Designing a minibinder against the ribonuclease P protein component

The target is the ribonuclease P protein component from Bacteroidales.

Target sequence: MENDMNIFADRNTFRKAEHLCLKRDLDTLFAEGKSFVCFPFRITYRFCERDGAPAKIVVIAQKKRFKRAYQRVELRRLMRESYRVNKHPLVSELINKNVGMHIAFVYVDQKIEPYAFFDKKMKLAITKLNAIVAEK

Starting minibinder sequence: NLLERFYSKPHELPYEDKNGESFTFIYRPSPNGIYPKPIPYEEGKEPSEETIREGREELRDMIEDILEYAKENQ

Every structure described here, and every gain, loss or lack of change in binding, is a computational estimate rather than a measurement.

The first variant carries the binder mutation Y15D, which is predicted to be strongly deleterious. Y15 sits in the binder's first strand and rests against V37 in a strand of the target. With aspartate there, the complex can no longer be modelled with confidence. A short, charged side chain is a poor partner for valine, so the loss of nonpolar contact is a likely cause. The starting design is kept.

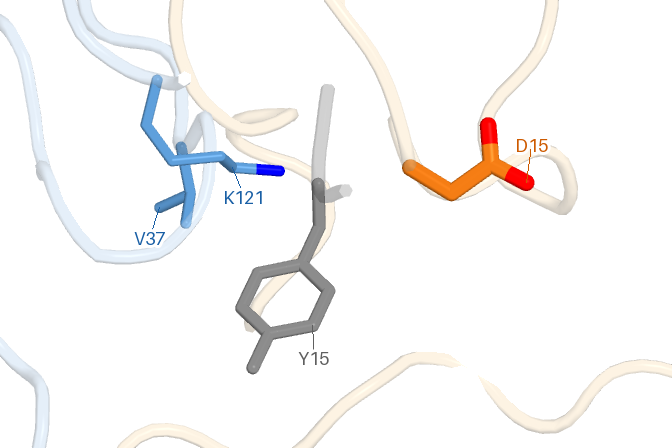
Y15D laid onto the earlier design's pose near target V37 and K121, with the old side chain gray, the new one orange and the target's residues blue. Dashes in these pictures mark polar contacts in a single prediction; the text counts only contacts that most of the models share.

D65S, in the binder's second helix, is predicted to be neutral. The aspartate forms salt bridges with target R42 and K64 and a hydrogen bond with target Q62. Serine keeps the hydrogen bond and gives up the salt bridges. Charge pairs near solvent often contribute less than they appear to, because water also satisfies the separated charges, and that may be the case here. D65 stays.

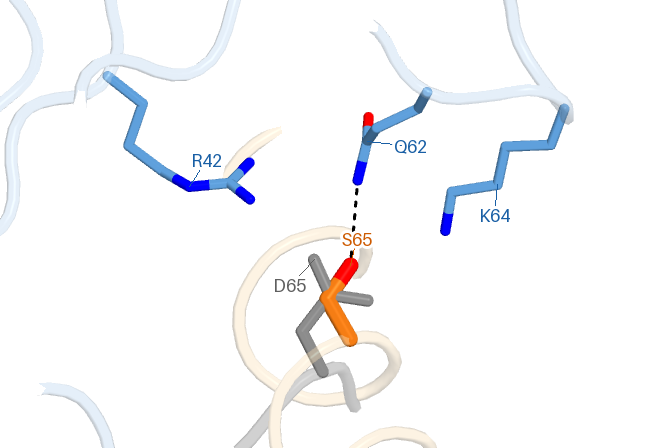
D65S beside target R42, Q62 and K64.

Replacing the proline in the binder's first strand, P14I, is predicted to improve binding. P14 lies against target F36 and makes a backbone hydrogen bond with target V37, whereas I14 pairs its backbone with target S35. Proline has no amide hydrogen and restricts the backbone, while isoleucine favors strands, which may make this edge a better partner for the target's sheet. The effects spread: in the first helix, binder L2 gains contact with target D27 and binder R5 with target T28, while binder L13, Y15 and E16 lose contacts with target V37. This variant becomes the best design so far.

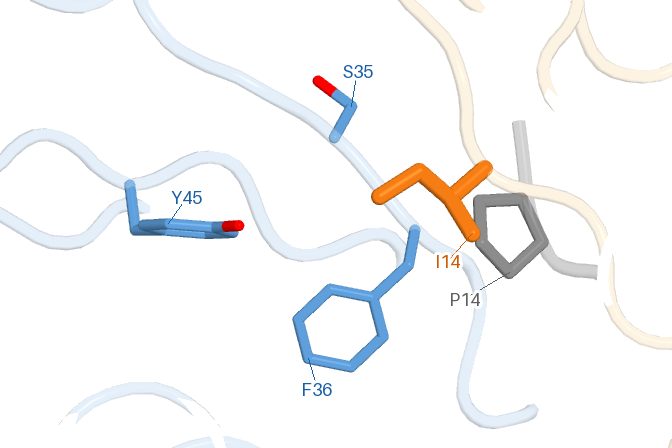
P14I with target S35, F36 and Y45.

The combination of F6M, D65E, I66A and N73E is predicted to impair binding severely. Before the change, binder F6 grazes target F30 and A31, binder D65 pairs with target R42, K64 and R65, binder I66 sits against target F30, and binder N73 just reaches target K23. The variant has no reliable bound structure. Shrinking I66 could leave the target's phenylalanine poorly covered, but no single mutation can be blamed when all are made together. None is retained.

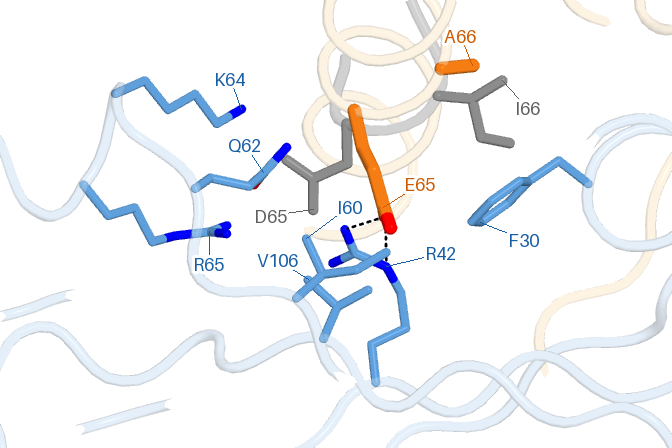
D65E and I66A among target residues including F30, R42, Q62, K64 and R65.

For E16T, in the first strand, the predicted effect is neutral. The glutamate forms a salt bridge with target K128, which the shorter, uncharged threonine only brushes. Elsewhere, binder I14 gains contact with target F36 and binder H11 loses contact with target A31. This salt bridge also looks dispensable, although threonine's liking for strands could be offsetting its loss. The best design so far keeps E16.

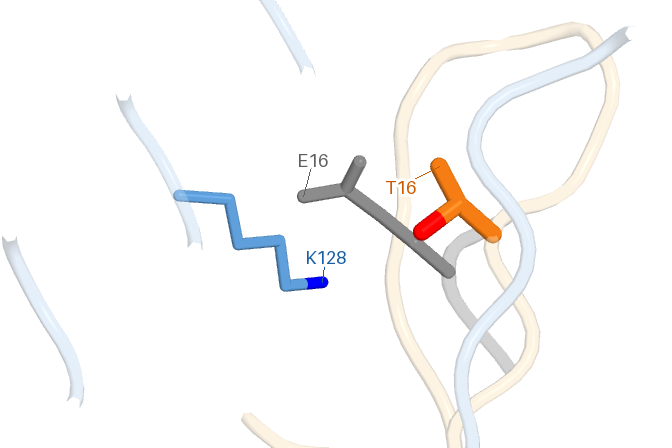
E16T next to target K128.

D61Q, in the second helix, is also predicted to leave binding about the same. Aspartate and glutamine both sit at the fringe of target R42, K64 and R65, so there is no close charge pair to lose. The backbone hydrogen bond between binder E12 and target S35 disappears without evident cost. The mutation is not adopted.

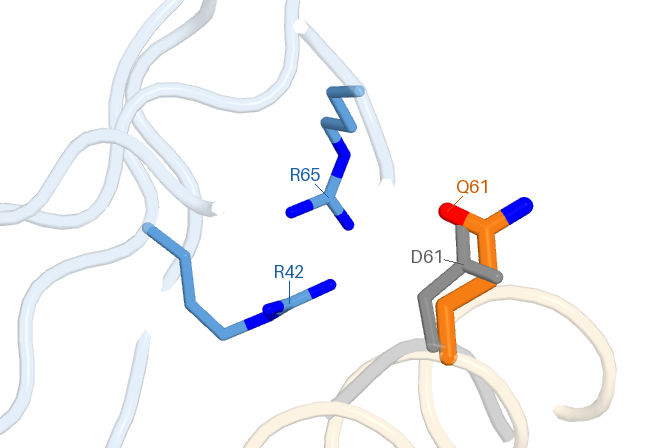
D61Q near target R42 and R65.

Making L2Q, R5I, F6S and E12D together is predicted to be highly deleterious. The first three alter the binder helix that faces a helix of the target. Binder L2 covers target D27, F30 and A31, binder R5 hydrogen-bonds to target T28 and pairs with target E32, and binder F6 lies at the edge of the same patch. In the strand, binder E12 leans on target K34 and bonds to the backbone of target S35. No dependable pose remains afterward. Putting polar groups where nonpolar ones were, and the reverse at position 5, plausibly spoils the match between the helices, though E12D could matter as well. The variant is discarded.

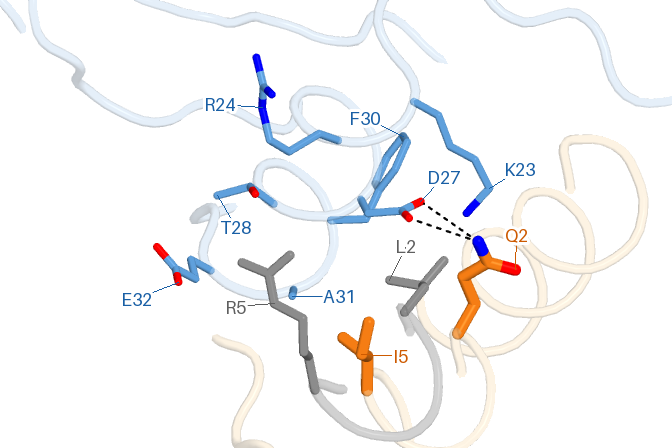
R5I and L2Q facing target residues including D27, T28, F30, A31 and E32.

The pair L2R and Y69V is predicted to impair binding greatly. Binder L2 and Y69 come from different helices, yet both contact target D27 and F30, with the tyrosine hydrogen-bonding to the aspartate. The mutated binder cannot be placed on the target with confidence. Arginine brings charge to a largely nonpolar contact, and valine has neither tyrosine's reach nor its hydroxyl, so either could be responsible. Both are dropped.

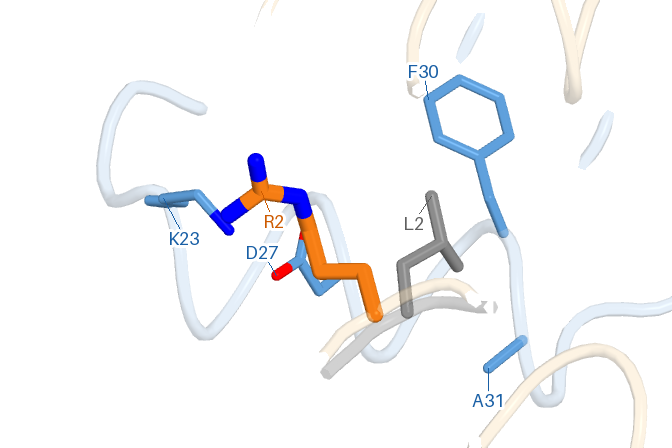
L2R laid onto the earlier design's pose, with target K23, D27, F30 and A31.

With L2W and E12K, the prediction is again strongly deleterious. The model gives no trustworthy complex in place of the one where binder L2 meets target D27, F30 and A31 and binder E12 meets target K34 and S35. Tryptophan may be too bulky for leucine's spot, and the new lysine would put a positive charge next to target K34. These explanations cannot be separated, and the best design so far is unchanged.

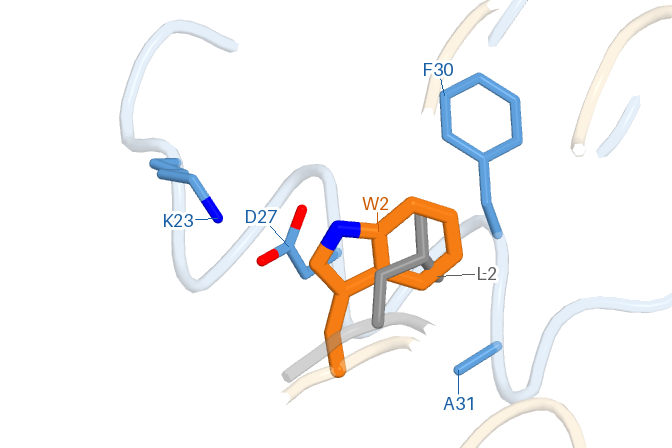
L2W laid onto the earlier design's pose, with target K23, D27, F30 and A31.

M62W, in the second helix, is predicted to impair binding. Methionine lies along target R42. Tryptophan keeps that contact and also touches and hydrogen-bonds to target S35, while binder H11 loses its contact with target A31. Added contacts need not make a better interface: the large, rigid ring may fit less comfortably than flexible methionine and disturb its neighbors. M62 stays.

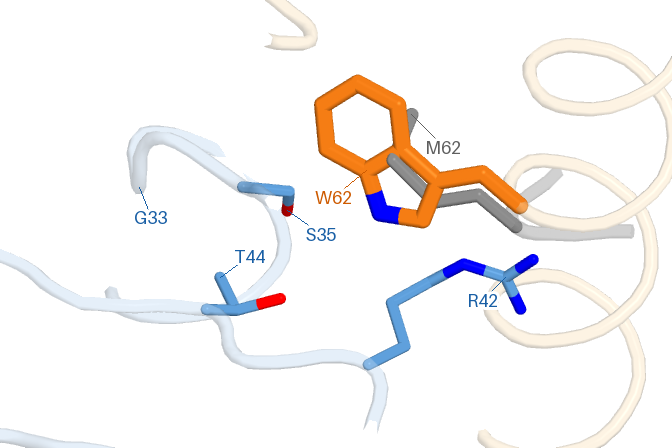
M62W with target G33, S35, R42 and T44.

A variant with R5K, H11A, D65R and Y69F is predicted to be very deleterious. The original binder residues all make polar contacts with the target: R5 with T28 and E32, H11 with the backbone of A31, D65 with R42, K64 and R65, and Y69 with D27. The new complex is too uncertain to read. Arginine at binder position 65 would face a cluster of positive charges, and phenylalanine lacks the hydroxyl that bonds to target D27. Both are reasonable suspects, but neither is isolated, and the whole set is rejected.

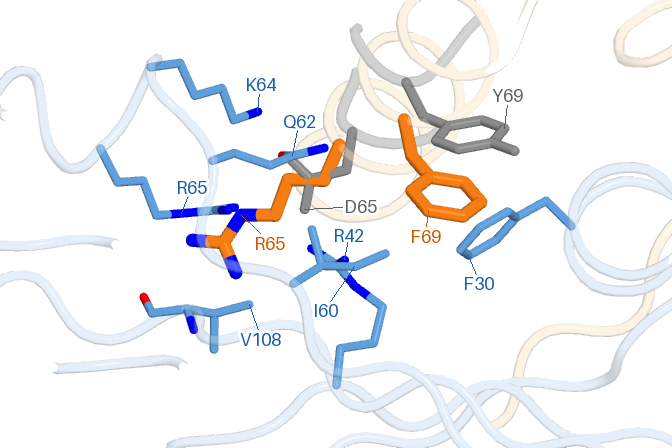
D65R and Y69F laid onto the earlier design's pose, near target residues including F30, R42, K64 and R65.

E12L on its own is predicted to cause a large loss of binding. Binder E12 rests against target K34 and pairs its backbone with target S35, and with leucine no convincing pose is found. Leucine can make the same backbone bond in principle, so the contacts explain this only in part. Perhaps a long, acidic side chain suits the neighborhood of the lysine, which would also fit the variants containing E12D and E12K. Glutamate is kept.

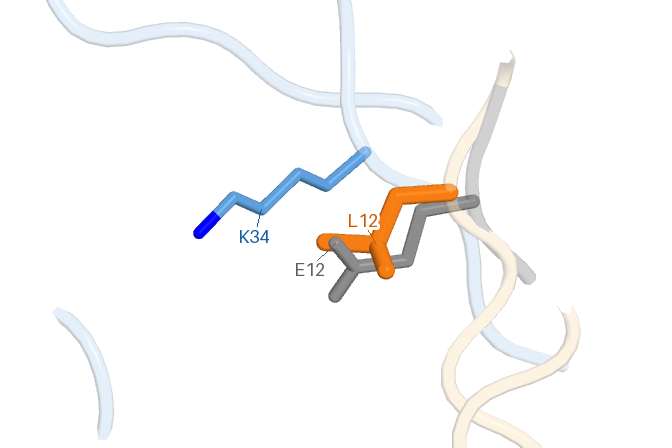
E12L laid onto the earlier design's pose beside target K34.

Next door in the strand, H11W is predicted to impair binding sharply. Histidine touches target A31 and hydrogen-bonds to its backbone, near the end of the target helix. Tryptophan only skims target F30, the binder shifts, and binder E12 loses its contacts with target K34 and S35. The broad ring probably does not fit where the target's helix gives way to its strand. This mutation is left behind.

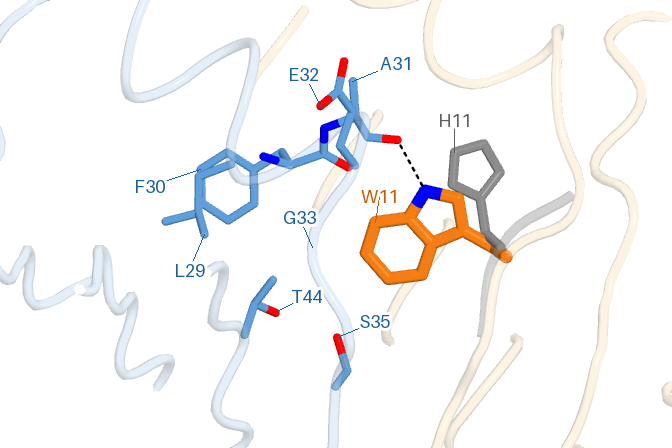
H11W among target residues including F30, A31, E32, G33 and S35.

D61N is predicted to be beneficial. Asparagine, like the aspartate it replaces, makes only glancing contact with target R42, K64 and R65, and the one gain is distant, between binder I14 and target F36. Since glutamine also removes the charge and is predicted to be neutral, charge alone is an unlikely reason, and the contacts offer no clear alternative. N61 is carried forward in the new best design so far.

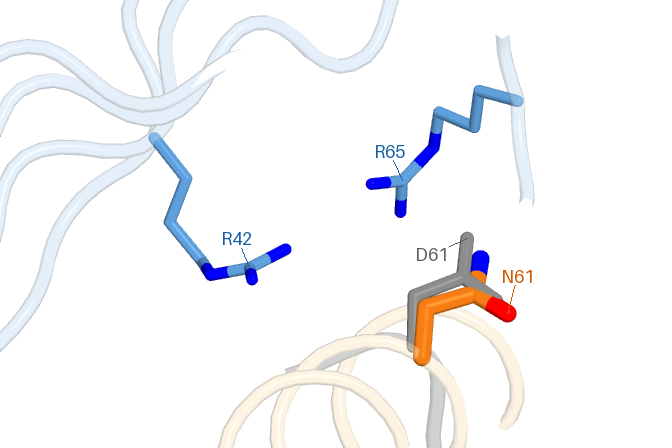
D61N near target R42 and R65.

Together, H11R and S30T are predicted to improve binding. In the current model, binder H11 only loosely approaches target A31, E32 and G33, whereas R11 hydrogen-bonds to the backbone of A31. A slender, flexible hydrogen-bond donor may suit the carbonyls exposed at a helix end better than a bulky ring does. Position 30, in the binder's second strand, has no lasting target contact with either residue. Binder N73 gains a backbone hydrogen bond to target K23, while binder K9 and E12 lose contacts with target E32 and K34, respectively. Arginine is the more visible change but is not tested alone, and both mutations are kept.

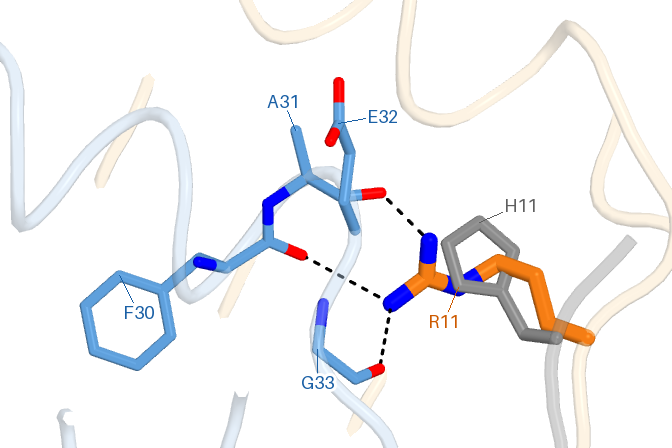
H11R with target F30, A31, E32 and G33.

The mutations D17S and F25L are predicted to be beneficial as a pair. Binder D17 has no regular contact with the target, and S17 comes just within reach of target F39. Position 25, in the second strand, stays out of the interface. The strand pairing changes, however: binder E16 gains backbone hydrogen bonds with target V37 and F39, while binder I14 loses its contacts with target S35 and F36. Binder R5 also settles against target E32, and binder F6 loses contact with target A31. The benefit may come indirectly from how the strand is presented. Both mutations join the best design so far.

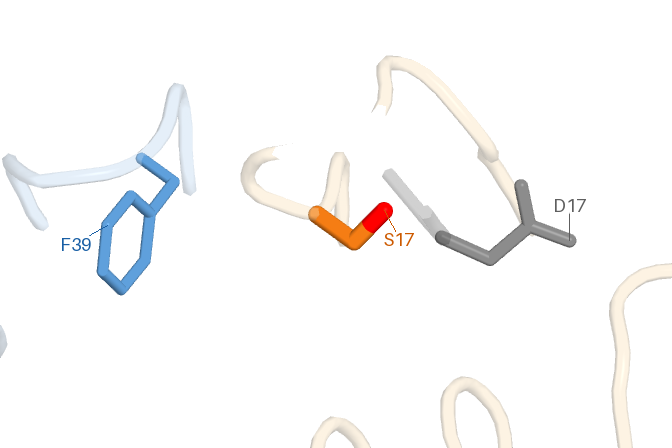
D17S beside target F39.

Combining L2M, P10K, P29A and I63Y is predicted to improve binding further. Binder L2 at this stage contacts target D27 and A31, and methionine reaches target F30 as well, while binder F6 regains target A31. Unlike the glutamine, arginine and tryptophan tried at position 2, methionine is both nonpolar and slim. The other mutations, in a loop, the second strand and the second helix, make no persistent target contact but could influence the binder's fold. The credit cannot be divided, and all four are carried forward.

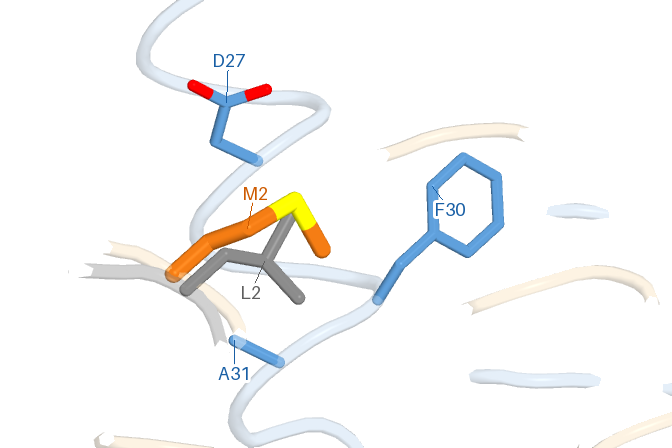
L2M against target D27, F30 and A31.

Y15F, E16K, D65N and Y69H in one variant are predicted to be strongly deleterious. Binder F15 still contacts target V37. Binder K16 keeps its backbone bonds but loses the salt bridge to target K128, and binder N65 keeps the bond to target Q62 but loses the bridges to target R42 and K64. Binder H69 retains target D27 and F30 but no longer covers target L26. Elsewhere, binder E64 gains a salt bridge with target K64, and binder K18 leaves target F117. Because E16T and D65S each give up salt bridges at no clear predicted cost, the charge reversal at 16, the smaller ring at 69 or the accumulated losses may matter more. The variant is not kept.

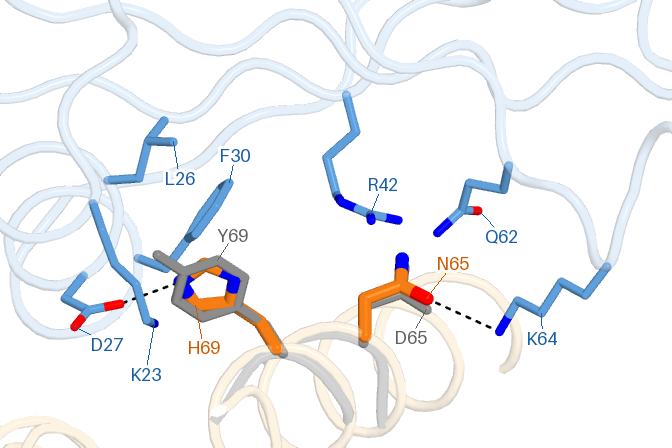
Y69H and D65N with target residues including L26, D27, F30, R42, Q62 and K64.

F6A, in the first helix, is predicted to impair binding. Phenylalanine lies against target A31, which alanine scarcely reaches. The ring probably helps fill the space between the two helices, and it may support the binder's own packing too. F6 is retained.

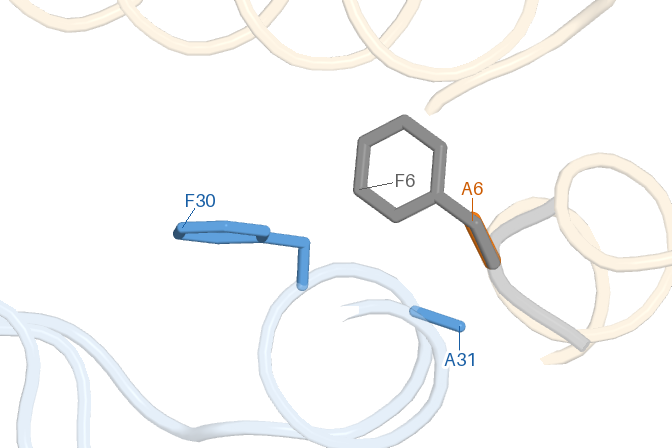
F6A near target F30 and A31.

The best design overall therefore carries L2M, P10K, H11R, P14I, D17S, F25L, P29A, S30T, D61N and I63Y. It is predicted to bind far better than the starting design, with a confidently modelled interface.

Final minibinder sequence: NMLERFYSKKRELIYESKNGESFTLIYRATPNGIYPKPIPYEEGKEPSEETIREGREELRNMYEDILEYAKENQ

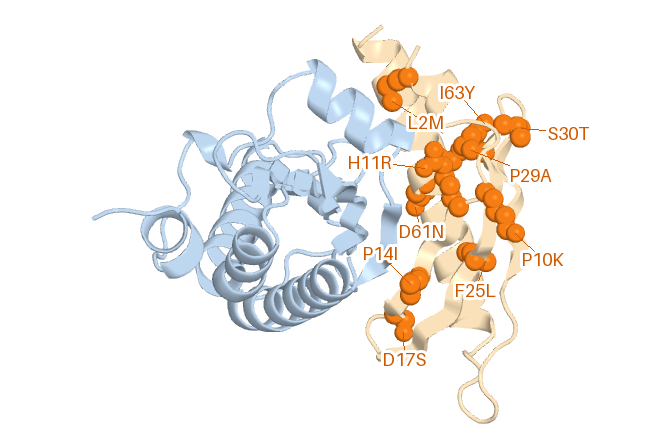
The final complex, with the target pale blue, the binder pale orange and the side chains that differ from the start shown as orange spheres.

The predictions favor a binder that covers the target helix around F30 and A31 and pairs a strand with target S35 through F39. At the helix, the favored binder residues are a slim nonpolar one at 2, phenylalanine at 6, arginine at 5 for target T28 and E32, and tyrosine at 69 for target L26, D27 and F30. Of these, only position 6 is tested alone. Along the binder strand, the predictions favor a slender hydrogen-bond donor at 11, glutamate at 12, isoleucine over proline at 14, and an aromatic ring at 15 against target V37, with the backbone at 14 and 16 supplying the pairing.

Facing the target's basic patch of R42, K64 and R65, the favored design has E58, a flexible M62 and D65, with asparagine at the fringe at 61. The salt bridges from binder positions 16 and 65 each appear expendable, though positive residues there occur only in variants predicted to bind much worse. The clearest things to avoid, according to the predictions, are tryptophan at 11 or 62, leucine at 12, aspartate at 15 and alanine at 6.